Nanobody variants against a Terrimonas ferruginea iron chaperone

The target was an iron chaperone from Terrimonas ferruginea, or possibly one domain of it. The site spanned several strands and the adjoining loops and helices, presenting aromatic, aliphatic and basic side chains.

Target sequence: MAFTSIDAYIASCAAEHKEGLEQMRQIIRKAAPGAEEVISYAMPTFRLNDRNLIHFAANKNHIGLYPGPGVIEEFAAETTAYNGSKGSIHFPYDKALPKTLITRMVKAGIRRNEERAAKRAKK

Starting nanobody: QVQLVESGGGSVQAGGSLRLSCVASGDTDRIEAIGWFRQAPGKEREGVAALLIDFGLTYYADSVKGRFTVSLDNAKNTVYLQMNSLKPEDTALYYCAADTEDAGSWDTVDSYDYWGQGTQVTVSA

The predicted pose of the binder on its target:
């Protein structure tokens, strides 16, 4: 089933996961106040400057955050406690979200997004 | 405008491998995702794999998962589809497609607004 909003996406999730997903959404929203909330590629997504900024998703045992591999690499030393991949970081549902760390990662994504937008405008 | 050119198709025996290339040119900064689709005779065009450019996220049809791999070479504006353990049912015309509008679905034809001409893959028993 295709979702049309982050609200609908979270509403479809297991009850015990909804609070963590909403907290993730709110952390990103606060860090990226100009970003638009959408569903893109079946995931909760924030868009900025006509480009996807960051995704998150409800996985079976964790919240997945997808800020892009450049952001993951930038924060590699600070995220050693978390499982993940080249492009993802996994936050277990049963642990508090590290609000400050996530905020810094979102802001790093914003810097990269703004650099891309500025480069596009010069062309 | 975005232009896409596929290459790398051909004939191979079952169990073999091929690597398809999709070279993008033109206004490539607009591309958010590259998808691979295929169309076998008498069938509808179906999504095979996709790659989200900025996030390194990949998607695969269940029928190819574990056998096909999509990857990106940013320096060459090229997306590859590595096809291993090929089966006769993989025989099809393969297309690459670009999503520049963030249409939201990796495997839906209407999500992609630029298309290549296709490259034929034929897998014999």

All structures and binding effects described here were computed, not measured. Residues were numbered sequentially along each chain, without an antibody numbering scheme, and all replacements were in the nanobody.

The first variant was p.Leu52Asn + p.Asp99Asn. Leu52 in CDR2 had rested against target loop residue Tyr41, and Asp99 in CDR3 had hydrogen-bonded to the same tyrosine. Predicted binding was weaker than for the starting design, which was kept. The complex could not be modelled reliably. Losing either a nonpolar surface or a charged hydrogen-bond acceptor beside the tyrosine could have been responsible.

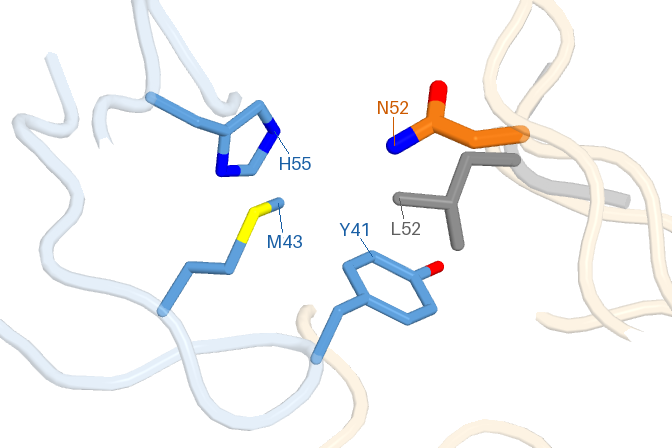
Close-up of p.Leu52Asn with target Tyr41, Met43 and His55, showing the old side chain in gray, the new one in orange and target residues in blue. The close-ups each come from a single predicted structure, whose polar contacts are dashed; the text follows the consensus of the predictions, so the two can differ.

Next came p.Phe55Trp + p.Ser105Glu. Phe55 in CDR2 had covered target Asn52, Leu53, Ile54, His55 and Pro67, while Ser105 in CDR3 had only grazed target Tyr41. The modelled interaction was essentially unchanged, and the starting design stayed. Trp55 retained the strand contacts and reached target Tyr66, Gly68 and Pro69 instead of Pro67, while Glu105 remained peripheral. CDR1 lost backbone hydrogen bonds to target Arg51 and a salt bridge to Arg47, which may have offset the larger ring's reach.

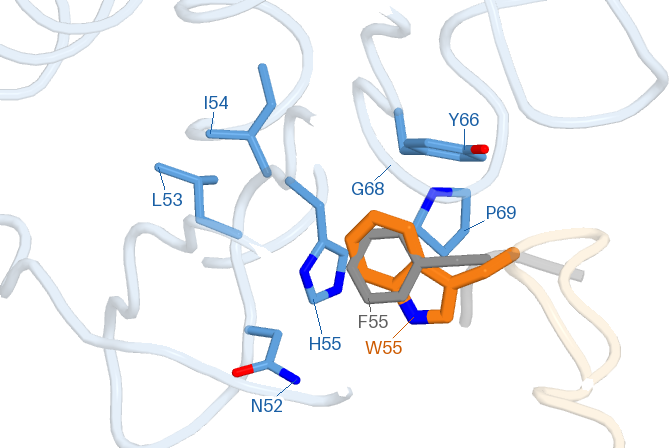
Close-up of p.Phe55Trp with target Asn52 to His55, Tyr66, Gly68 and Pro69.

In p.Ile53Gln + p.Asp99Val, the residues replaced were a CDR2 isoleucine that had brushed target Arg51 and the aspartate bonded to target Tyr41. The result was a predicted loss, and the pair was dropped. No dependable binding geometry emerged. Valine's side chain cannot hydrogen-bond, which offered one explanation, although Gln53 might also have unsettled its loop.

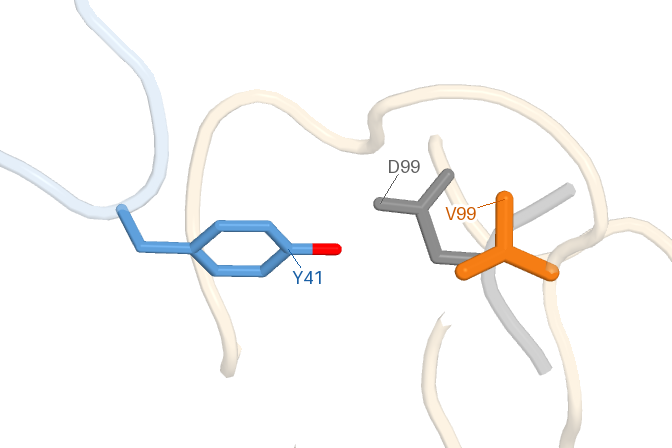
The p.Asp99Val replacement beside target Tyr41.

The variant p.Glu32Phe + p.Asp102Gly changed residues that had both formed salt bridges with target Arg47. Glu32 in CDR1 had also touched target Arg51, and Asp102 in CDR3 had hydrogen-bonded to target Ser40 and Asn52. Predicted binding was much weaker, so neither was retained. The nanobody's placement was uncertain. Removing both carboxylates from a basic patch was the likely cost, but their shares could not be separated.

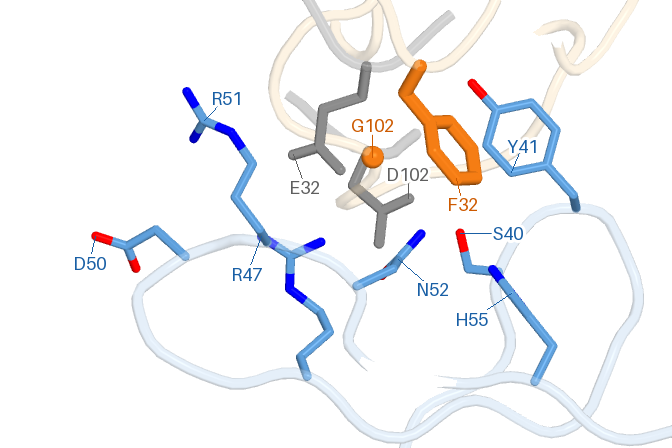
Close-up of p.Glu32Phe + p.Asp102Gly with target residues including Ser40, Arg47, Arg51 and Asn52.

With p.Asp29Glu, a CDR1 acid was lengthened. Asp29 had made a salt bridge to target Lys123 and backbone hydrogen bonds to target Arg51 and Arg116. Predicted binding held about level, and the replacement was not adopted. Glu29 kept only the Arg51 bond, while nanobody Glu32 gained one to the backbone of target Asn52. The lost contacts were apparently minor or compensated.

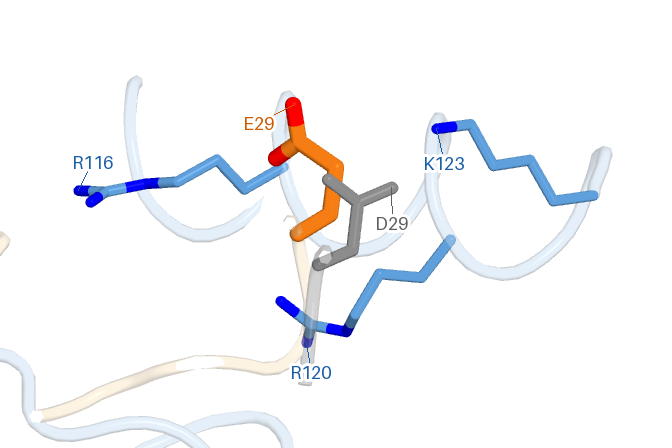
The p.Asp29Glu replacement with target Arg116, Arg120 and Lys123.

The replacement p.Leu52Tyr put an aromatic ring where leucine had lain against target Tyr41. The modelled interaction got far weaker, and leucine stayed. The model was too uncertain to assign new contacts. Tyrosine may have crowded the site, and the earlier variant containing Asn52 was also consistent with a preference for a medium-sized nonpolar residue.

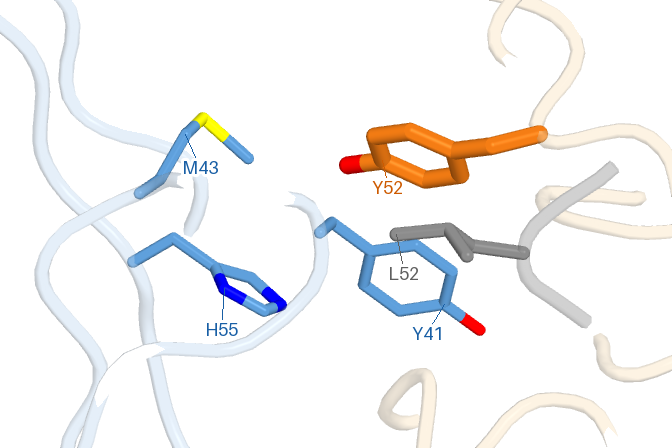
Close-up of p.Leu52Tyr with target Tyr41, Met43 and His55.

In CDR2, p.Asp54Glu altered the aspartate that had formed salt bridges with target Arg51 and Arg116. A large predicted loss followed, leaving the starting design in place. No trustworthy arrangement of the complex was obtained. Since the charge was conserved, the extra methylene probably misplaced the carboxylate relative to the arginines or disturbed the loop.

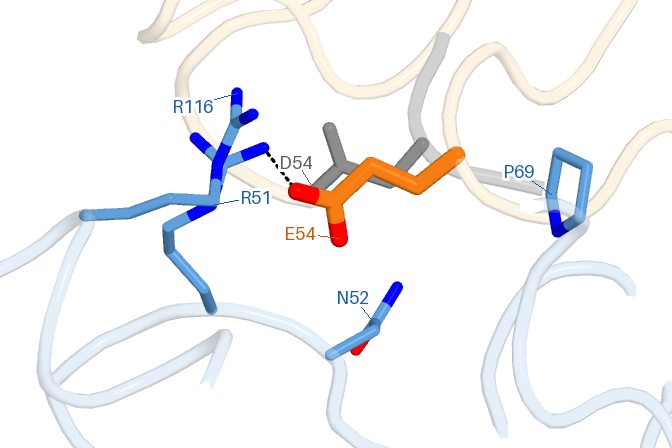
The p.Asp54Glu replacement with target Arg51, Asn52, Pro69 and Arg116.

The variant p.Gly104Lys added a side chain to CDR3, where glycine had bonded backbone to backbone with target Tyr41. Predicted binding was stronger, and this became the best design so far. The Lys104 backbone bonded to those of target Tyr41 and Ala42, and nanobody Ala103 gained a backbone bond and packing with Tyr41. Nanobody Trp106 lost its Tyr41 contact, and Asp29 its bond to target Arg116. Replacing flexible glycine plausibly steadied the backbone pairing, as no salt bridge to the lysine appeared.

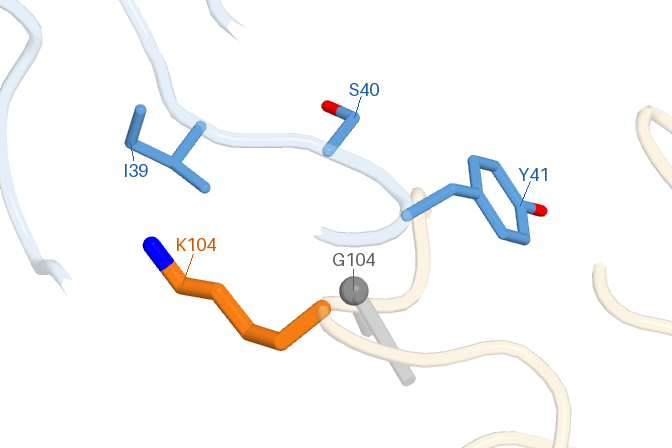
Close-up of p.Gly104Lys with target Ile39, Ser40 and Tyr41.

On that background, p.Ala33Val enlarged a CDR1 residue that had sat against target Tyr41. The modelled interaction got weaker, so alanine was kept. Valine still touched Tyr41, and the contacts did not explain the difference. A branched side chain may have fitted the space less comfortably.

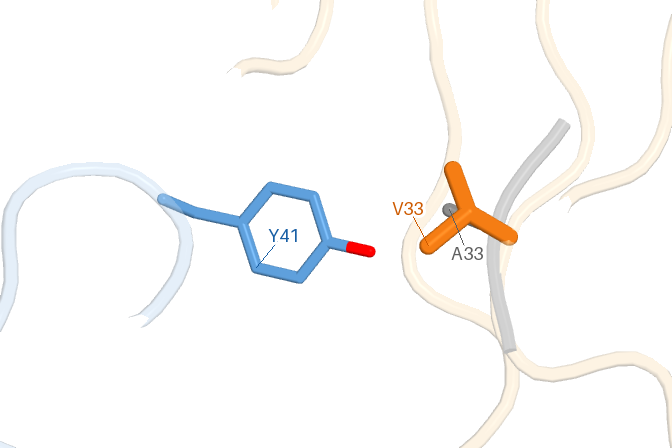
The p.Ala33Val replacement beside target Tyr41.

Then p.Leu57Val shortened a CDR2 side chain that had contacted target Met43 and Tyr66. There was no appreciable predicted change, and leucine was retained. Valine reached the same partners, with some contacts shifting elsewhere, suggesting that this nonpolar patch accepted either aliphatic residue.

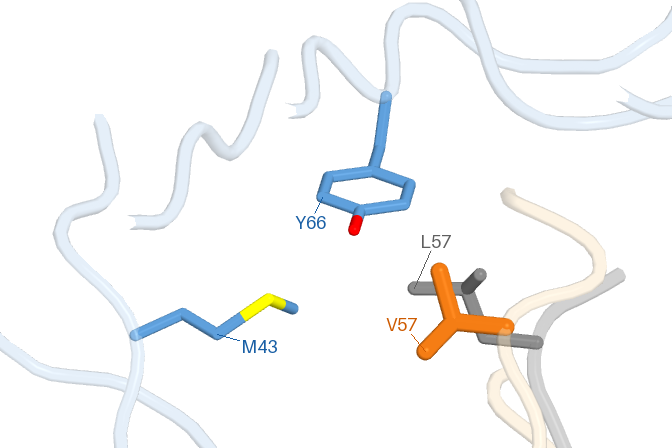
Close-up of p.Leu57Val with target Met43 and Tyr66.

The pair p.Asp29Gly + p.Asp99Leu followed. In the best design so far, Asp29 had paired with target Lys123 and bonded through its backbone to target Arg51, while Asp99 had bonded to target Tyr41. Predicted binding was far weaker, and the variant was set aside. Gly29 kept only the backbone bond, Leu99 scarcely reached Tyr41, and nanobody Ala33 and Ala103 lost their packing against that tyrosine. Because Glu29 had given up the Lys123 bridge without evident cost, Leu99 seemed the likelier cause, though it was not tested alone.

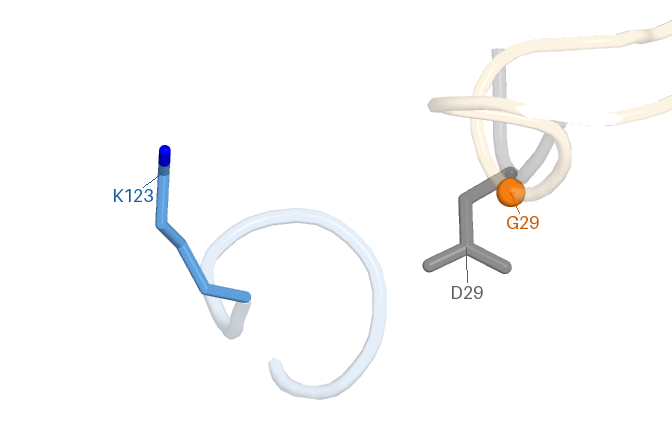
The p.Asp29Gly replacement with target Lys123.

In p.Gly56Asp + p.Glu101Lys, the CDR2 glycine had made only glancing contact with target Pro69, and the CDR3 glutamate had lacked a consistent target partner. This gave a predicted gain, and both were carried forward alongside Lys104. Asp56 settled against Pro69, while Lys101 made no lasting contact. The added packing may have helped, but an indirect effect of the charge reversal was also possible.

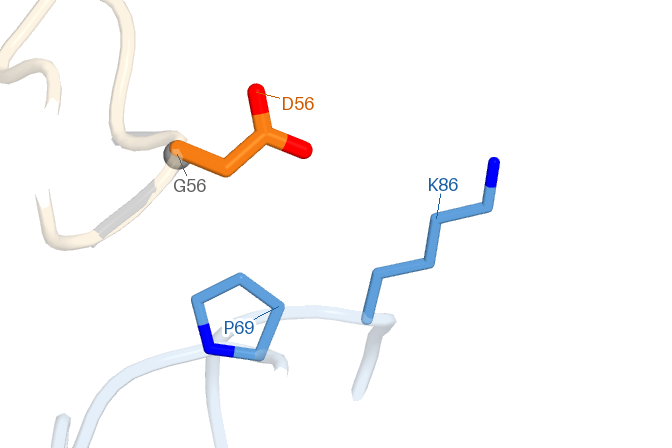
Close-up of p.Gly56Asp with target Pro69 and Lys86.

Within CDR3, p.Ser105Tyr + p.Asp110Gly replaced a serine that had skimmed target Tyr41 and an aspartate with no persistent target contact. The modelled interaction got stronger, making this the best design so far. Tyr105 hydrogen-bonded to the backbones of target Met1 and Phe3 and lay against Ala2 and Ala42, while Gly110 stayed uninvolved. Nanobody Tyr59 gained contacts with target Tyr41, as did nanobody Phe55 with target Gly68. A ring tipped with a hydroxyl seemed well suited to the target's N terminus, although a contribution from Gly110 could not be excluded.

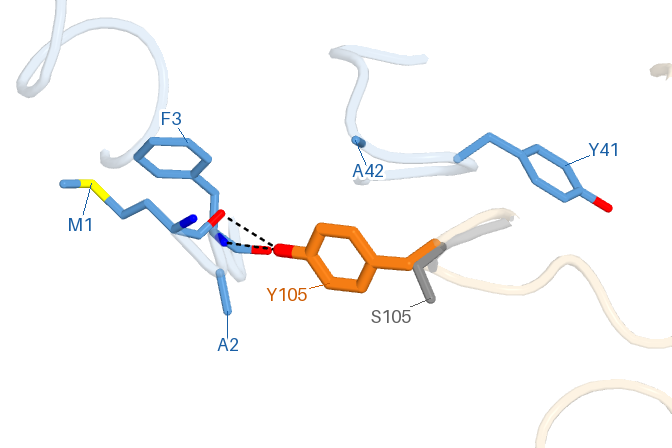
The p.Ser105Tyr replacement with target Met1, Ala2, Phe3, Tyr41 and Ala42.

The variant p.Ala33Ile + p.Lys104Gln changed the alanine lying against target Tyr41 and the lysine whose backbone had paired with target Tyr41 and Ala42. Predicted binding was weaker, and both were discarded. The new residues preserved those contacts, but among other shifts, Tyr41 lost its hydrogen bond with nanobody Asp99 and its packing with nanobody Tyr59. Crowding at position 33 would fit the earlier valine result, though Gln104 might have contributed.

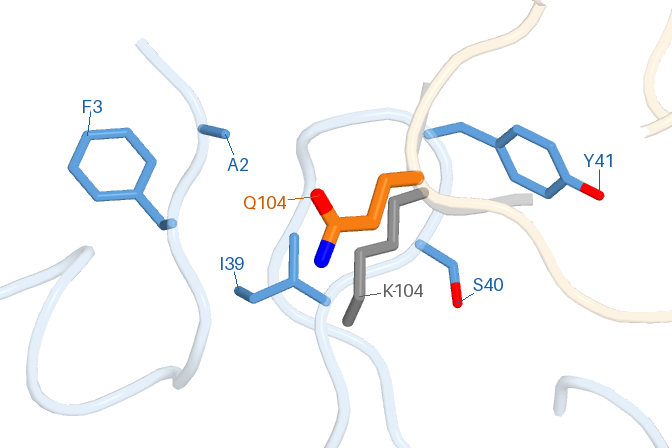
Close-up of p.Lys104Gln with target Ala2, Phe3, Ile39, Ser40 and Tyr41.

With p.Asp56Tyr + p.Tyr105Ile, the aspartate against target Pro69 was exchanged along with the tyrosine that had engaged the target's N terminus and Ala42. The outcome was a predicted loss, and neither was kept. Tyr56 contacted target Lys86 instead of Pro69, and Ile105 only brushed target Ala2 and Tyr41. Losing the hydrogen bonds and packing of Tyr105 was a plausible cause, inseparable here from the change at position 56.

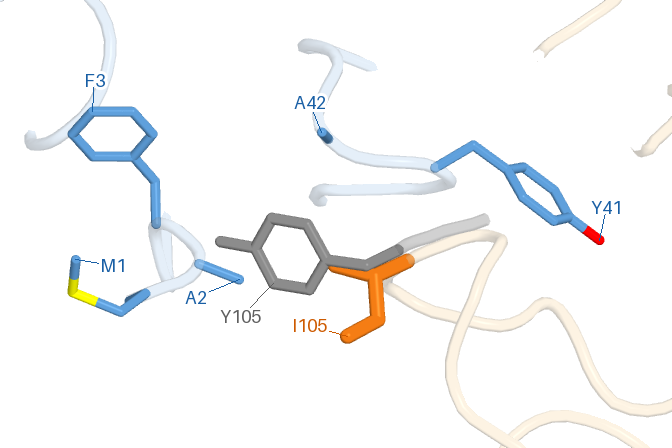
The p.Tyr105Ile replacement with target Met1, Ala2, Phe3, Tyr41 and Ala42.

The best design overall was p.Gly56Asp + p.Glu101Lys + p.Gly104Lys + p.Ser105Tyr + p.Asp110Gly. Its predicted binding was much stronger than that of the starting nanobody, and its interface was modelled with confidence.

Final nanobody: QVQLVESGGGSVQAGGSLRLSCVASGDTDRIEAIGWFRQAPGKEREGVAALLIDFDLTYYADSVKGRFTVSLDNAKNTVYLQMNSLKPEDTALYYCAADTKDAKYWDTVGSYDYWGQGTQVTVSA

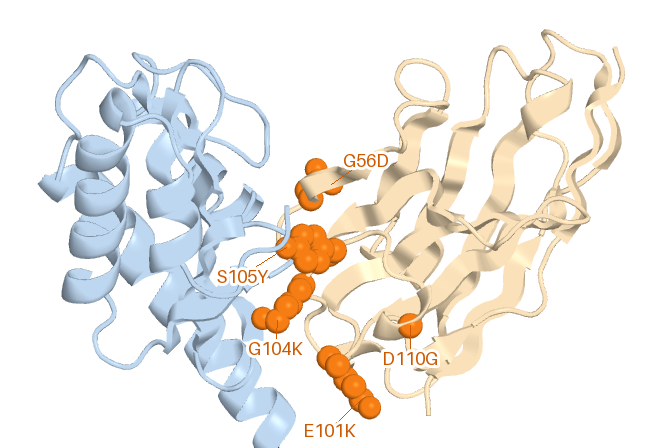
The whole final complex, with the target in pale blue, the nanobody in pale orange and side chains differing from the start as orange spheres.

Taken together, the predictions favored a binder that enclosed target Tyr41, using a small residue at 33, leucine at 52, tyrosine at 59, a hydrogen-bonding aspartate at 99, and backbone pairing at 103 and 104, where lysine outperformed glycine. They also favored acids facing the target's arginines: Glu32 and Asp102 for Arg47, and the short Asp54 for Arg51 and Arg116. Around these, the preferred design placed an aromatic residue at 55, an aliphatic one at 57, aspartate at 56 against target Pro69, and tyrosine at 105 toward the target's N terminus. The evidence for 32, 55, 56, 99, 102 and 105 came only from paired replacements, and 59 and 103 were never varied. The changes to avoid, by these predictions, were added bulk at 33 or 52, a longer acid at 54, and removal of the carboxylates facing target Tyr41 and Arg47.